Student: Which surface of the target does this binder cover? The target is the RNA-binding protein KhpA from Gemella, possibly one domain of it, and the binder is an 83-residue minibinder.

Target sequence: MEELIYSIVSEIVEHKDEIKIEKFVKNAREHYILTVHPEDCGRIIGKKGTVISAIRTVLNSTTFSKKVYLDLVE

Starting binder: PERQIRAAVREVKRRLPDVSEREIREIIMHFLRLALKLPAENRGSGDSDKWVERSIATIIYDFITIATAVAGDRLRKRRAANN

The two are predicted to dock like this:
Amino acid sequence: MEELIYSIVSEIVEHKDEIKIEKFVKNAREHYILTVHPEDCGRIIGKKGTVISAIRTVLNSTTFSKKVYLDLVE
Amino acid sequence: PERQIRAAVREVKRRLPDVSEREIREIIMHFLRLALKLPAENRGSGDSDKWVERSIATIIYDFITIATAVAGDRLRKRRAANN
């Protein structure tokens, strides 16, 4: 899961070395906390949140069980 | 799945005419390959063929959005680097 998140995010951001992904499990659900350089947050979000929404949908399409959560730290 | 992939490439190309179909396809195939790898790592049942078909149909639409963002950003960077 982290590999997919990293691959998508690294293609969008300018500061790849500032990408951090933390995983934890809460209520039997996987949570991923994405940290990027402040200049890159807008790129990850996209117009009206369209990019981050699409990323979340792709992640949840790769699971056959429970929903996976992706949160962007600003 | 090739037909859905080609349709997605054409849609991204329609949105970004200045980016080659080859580059668009490479972006889409890269992410699709990674997405399919994740279920393979967690695979434990005989439903993998059915899962793969459904997963491609489901995620290909969202890859249009992601690939448009990636290719668009690359194009803007190229234009900024060129006078």
């Amino acid at each position: 899961m982290e590999e997919l998140i990293y691959s998508i995010v690294s293609e969008i951001v300018e500061h790849k070395d500032e990408i951090k992904i933390e995983k934890f499990v809460k209520n039997a659900r996987e949570h991923y906390i994405l940290t990027v350089h402040p200049e890159d947050c807008g790129r990850i979000i996209g117009k009206k949140g369209t990019v981050i929404s699409a990323i979340r949908t792709v992640l949840n399409s790769t699971t056959f069980s429970k929903k996976v959560y992706l949160d962007l730290v600003e | 799945p090739e037909r859905q992939i080609r349709a997605a490439v054409r849609e991204v190309k329609r949105r970004l005419p200045d980016v080659s179909e080859r580059e668009i396809r490479e972006i889409i195939m890269h992410f699709l390959r990674l997405a399919l790898k994740l279920p393979a790592e967690n695979r434990g049942s005989g439903d993998s063929d059915k899962w793969v078909e459904r997963s491609i149909a489901t995620i290909i639409y969202d890859f249009i959005t992601i690939a448009t963002a990636v290719a668009g950003d690359r194009l803007r960077k190229r234009r900024a680097a060129n006078n």

Tutor: It covers a mostly helical face. The binder's helix 2 lies against target L4 and I8, and its helix 3 runs along target A54, T57 and V58. Target E3, E11 and R43 form salt bridges with the binder, and a target loop presents F64. All structures and binding effects here are computed, not measured.

Student: If the binder carried L34S, would its predicted binding get stronger?

Tutor: No, it would stay about the same. In helix 2, L34 only grazes target E3, L4 and S7, while serine makes a hydrogen bond to S7. That may be an even trade of light packing for a polar contact. The binder keeps L34.

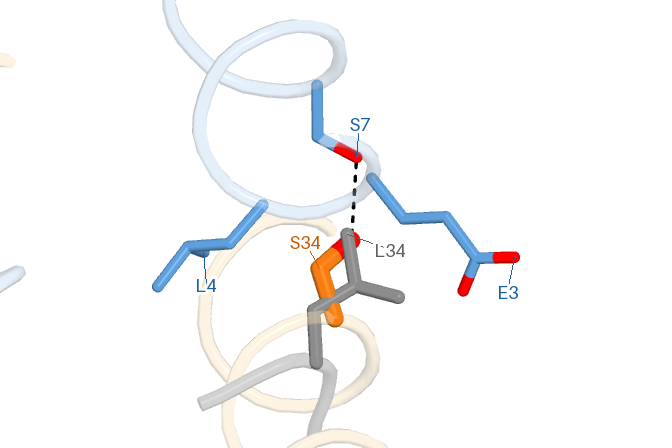
L34S near target E3, L4 and S7, with the old side chain gray, the new one orange and target residues blue. Throughout, dashed lines are the polar contacts of just the one model drawn; some don't hold up in repeat predictions, and the text doesn't count them.

Student: Is it a worse binder after D62N than the running best is?

Tutor: No, it is predicted to bind better, and the change is carried forward. The aspartate in helix 3 rests against target T57, and asparagine reaches both T57 and A54. The two are similar in size, so this uncharged patch may simply prefer a neighbor without a negative charge.

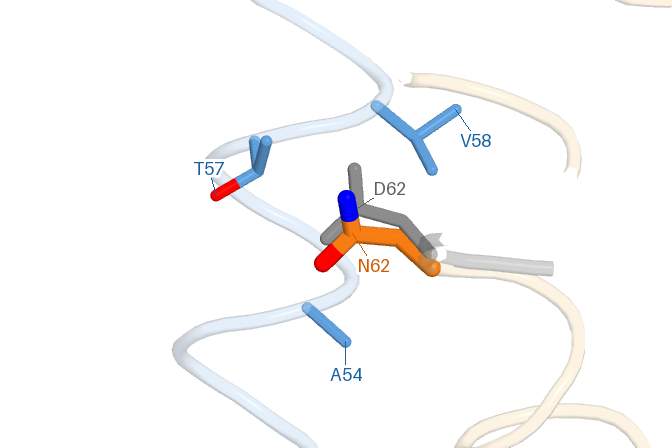
D62N beside target A54, T57 and V58.

Student: Tell me plainly whether I59H helps or harms binding.

Tutor: It harms predicted binding, so I59 stays. This helix 3 isoleucine lies against target S61. Histidine keeps that contact and adds a hydrogen bond, but binder L38, W51 and T65 lose their contacts with target M1, S61 and V51, respectively. The polar ring may shift how the binder sits, costing more than the new bond returns.

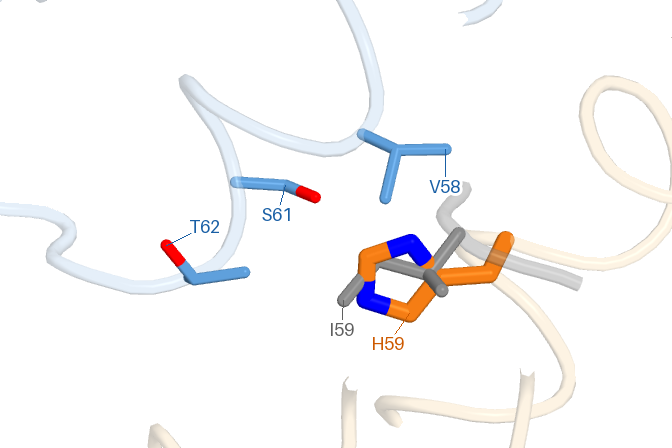
I59H with target V58, S61 and T62.

Student: Would F63Y make binding stronger?

Tutor: No, modelled binding would weaken greatly. F63, in helix 3, sits against target V58, and with tyrosine the binder cannot be placed reliably on the target. There are thus no new contacts to read, though the added hydroxyl plausibly fits badly in a tight, nonpolar space. F63 is retained.

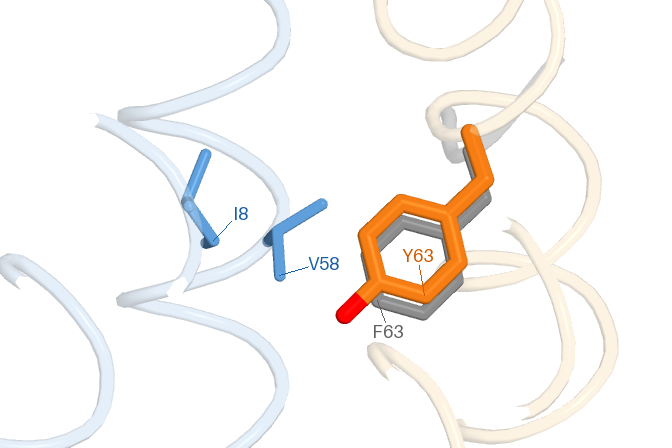
F63Y near target I8 and V58.

Student: Does W51E leave the binder worse than the running best?

Tutor: No, it is expected to bind better, so W51E joins D62N. The helix 3 tryptophan contacts target S61, T62, T63 and F64, whereas glutamate just brushes F64. The contacts don't explain the gain. Perhaps the large ring crowds this edge, but in any case, touching more of the target need not make a better design.

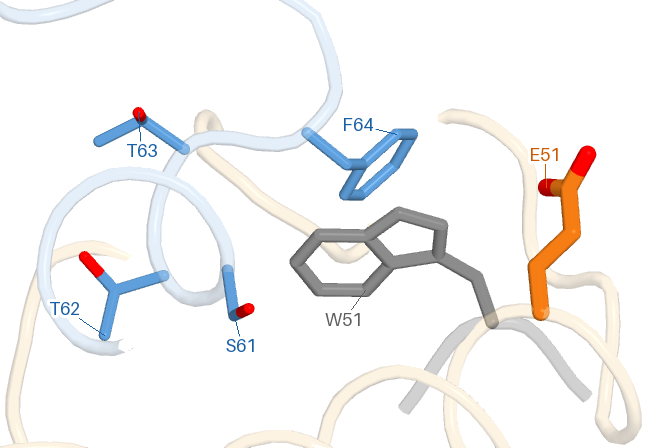
W51E alongside target S61, T62, T63 and F64.

Student: Does H30Q help or harm?

Tutor: Neither, really, in the prediction. H30, in helix 2, forms a hydrogen bond with target S7. Glutamine only skims target S7 and E11, while binder L34 gains contact with target L4. The hydrogen bond seems dispensable, or else the new packing offsets it. The running best keeps H30.

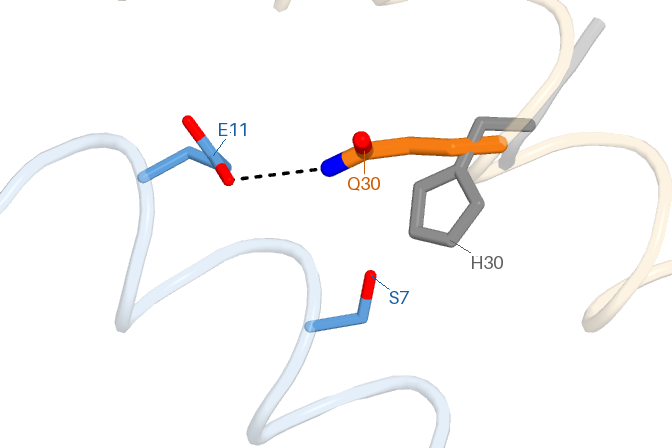
H30Q near target S7 and E11.

Student: If the binder carried D47A, would it hold the target more tightly?

Tutor: Yes, computed binding would get stronger, and the change is kept. Neither residue at this binder loop position has a stable target contact in this trial, so contacts offer no explanation. An effect of charge or loop shape is possible, but that is a guess.

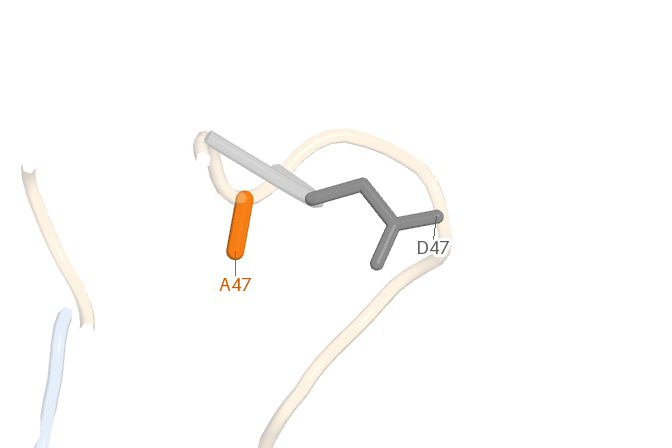
D47A, with no target residue close enough to be drawn.

Student: Is the binder worse after P39I than the running best, D62N/W51E/D47A?

Tutor: No, it is predicted to bind far better, and it becomes the running best. Proline in helix 2 touches target T62, and isoleucine reaches target F64 as well. Binder N42 and V52 also gain contact with F64 as binder S55 loses it, and binder L34 meets target L4. Proline restricts the backbone and lacks the amide hydrogen that helices use, so replacing it may let this region settle around F64.

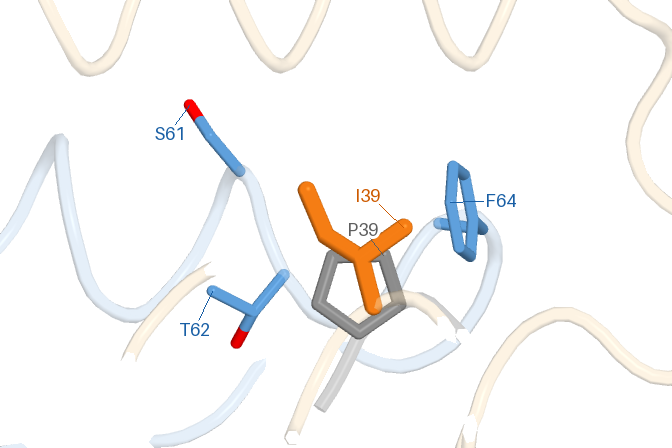
P39I beside target S61, T62 and F64.

Student: Tell me whether I39T, at the same position, helps or harms.

Tutor: Neither, as modelled, so I39 stays. Threonine keeps the contact with target F64 but not T62, and binder A35 replaces L38 against target L4. Both threonine and isoleucine branch close to the backbone, which suggests that a compact shape, or just the absence of proline, matters more than being fully nonpolar.

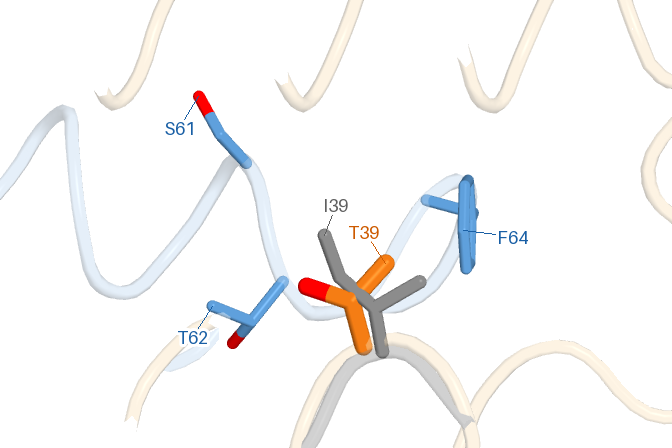
I39T with target S61, T62 and F64.

Student: Would binding get stronger with I66W?

Tutor: No, it is predicted to become much weaker. I66, in helix 3, nestles among target I8, A54 and I55, and the tryptophan version has no dependable bound arrangement. Both residues are hydrophobic, so the likely trouble is too much bulk for the space. The binder keeps I66.

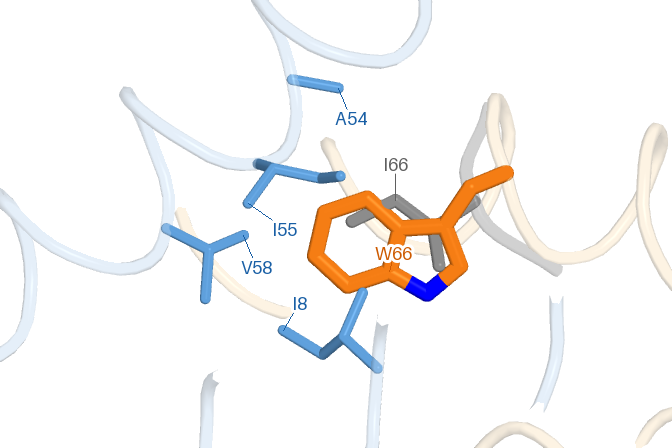
I66W among target I8, A54, I55 and V58.

Student: Is the N62M binder worse than the running best?

Tutor: No, its computed binding is about the same, and N62 remains. Methionine covers target A54 and T57 as asparagine does and extends to V58, with no clear benefit. That fits the idea that the earlier gain comes from removing the charge.

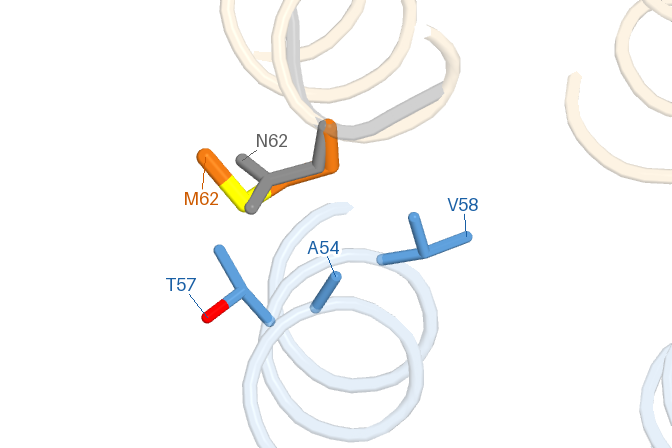
N62M near target A54, T57 and V58.

Student: Plainly, does T65I help or harm binding?

Tutor: Neither, by the prediction. At this helix 3 position, threonine and isoleucine both lie against target T50, V51 and A54. A branched side chain seems to serve with or without a hydroxyl. T65 is kept.

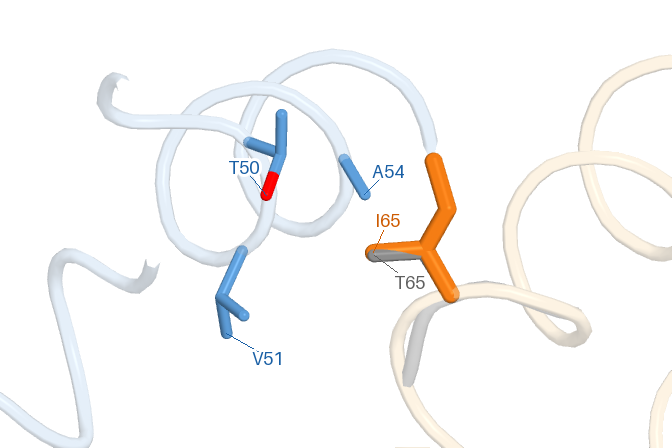
T65I beside target T50, V51 and A54.

Student: If the binder carried N62A, would binding strengthen?

Tutor: No, it would be expected to stay about level, so N62 stays. Even alanine reaches target A54 and T57, as asparagine does. With three quite different neutral side chains performing alike, avoiding aspartate looks more important here than size or hydrogen bonding.

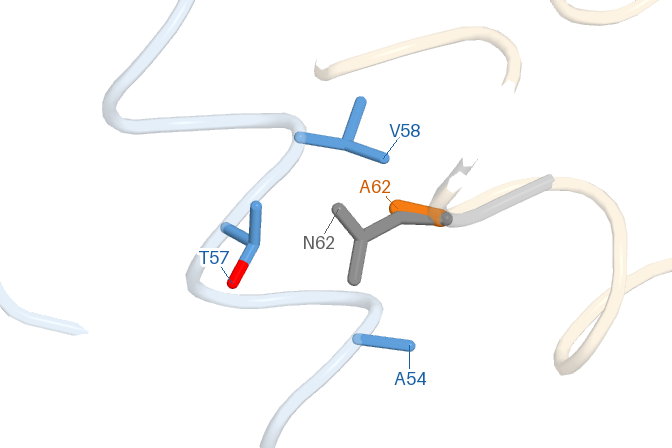
N62A with target A54, T57 and V58.

Student: Is the binder any worse after P1M?

Tutor: No, it is modelled to bind about the same. The binder's first residue lies in a loop, and neither proline nor methionine makes lasting contact with the target, so there is probably little to gain or lose. P1 remains.

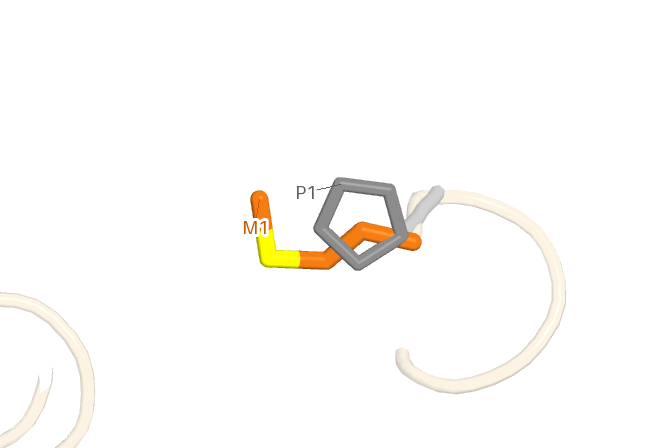
P1M, with no target residue near enough to be drawn.

Student: Tell me whether F31I helps or harms.

Tutor: It harms predicted binding severely. From helix 2, the F31 ring spans target S7, I8 and E11, while isoleucine touches only I8. Binder K77 gains a contact with target E14, but that doesn't make up the loss. The site appears to need the ring's reach and broad face, beyond mere hydrophobicity. F31 stays.

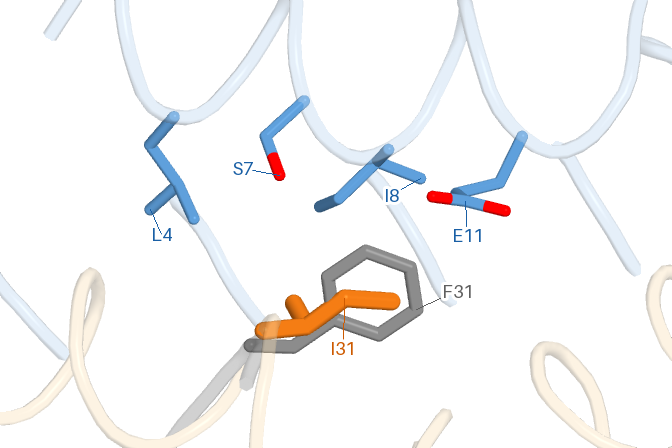
F31I alongside target L4, S7, I8 and E11.

Student: Would S55A give stronger binding?

Tutor: No, computed binding would hardly move. S55, in helix 3, rests on target S61 and hydrogen-bonds to its backbone. Alanine has only glancing contact with target S61 and F64. The bond may be worth little because water can satisfy the same groups. S55 is retained.

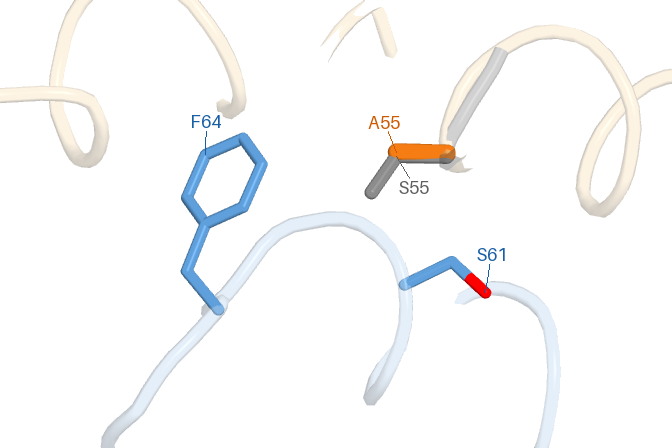
S55A near target S61 and F64.

Student: Is the binder worse after I39R than the running best is?

Tutor: Yes, it is predicted to bind worse, so I39 is kept. Arginine still meets target T62 and F64, and binder A35 gains contact with target L4. However, binder L34 leaves L4, binder N42 leaves F64, and binder S55 loses its bond to the target S61 backbone. A long, charged side chain may unsettle a region that accommodates isoleucine or threonine, though no single lost contact can be blamed.

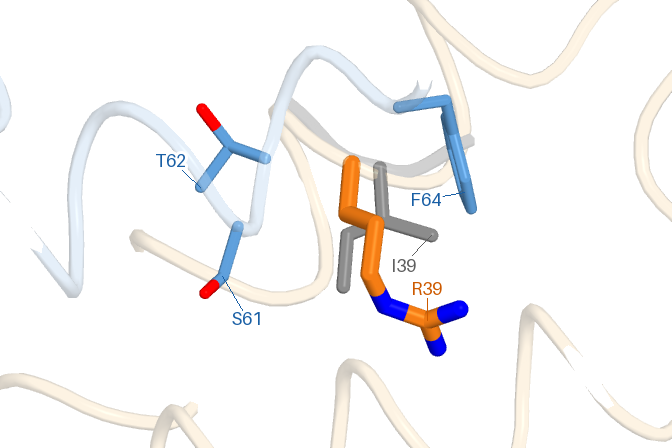
I39R beside target S61, T62 and F64.

Student: Which design is best overall?

Tutor: The one carrying P39I/D47A/W51E/D62N. It is predicted to bind far better than the start, and its interface is modelled with confidence.

Final binder: PERQIRAAVREVKRRLPDVSEREIREIIMHFLRLALKLIAENRGSGASDKEVERSIATIIYNFITIATAVAGDRLRKRRAANN

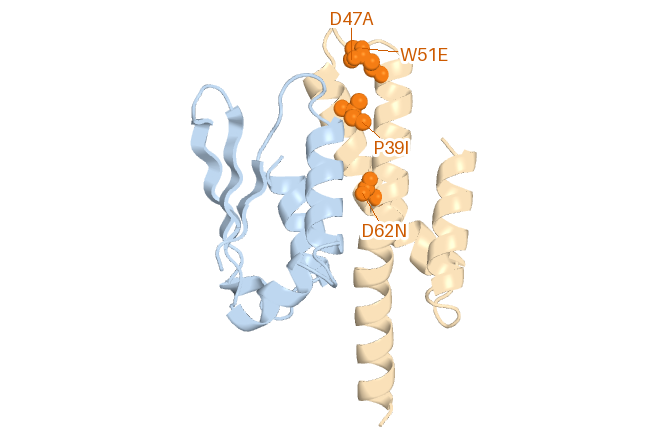
The whole final complex, with the target pale blue, the binder pale orange and the side chains that differ from the start as orange spheres.

Student: So what does this target want from a binder?

Tutor: The predictions favor a closely fitted hydrophobic center: the ring of binder F31 across target S7, I8 and E11, binder F63 on target V58, and binder I66 among target I8, A54 and I55. Shrinking the first, adding a hydroxyl to the second or enlarging the third is very costly in these trials. Nearby, binder position 59 does better with isoleucine than histidine.

Around target T62 and F64, they favor a compact, branched residue at binder position 39, avoiding proline and arginine. They also favor glutamate over tryptophan at binder position 51 and alanine over aspartate at 47, for less certain reasons. Facing target A54 and T57, binder position 62 does better with a neutral side chain than with aspartate.

Binder K37, D73 and R74 form salt bridges with target E3, R43 and E11, respectively, though no trial tests their worth. Binder positions 1, 30, 34, 55 and 65 tolerate the changes tried. Overall, the predictions favor preserving the central fit and suiting size and charge to the edges over simply adding contacts or hydrogen bonds.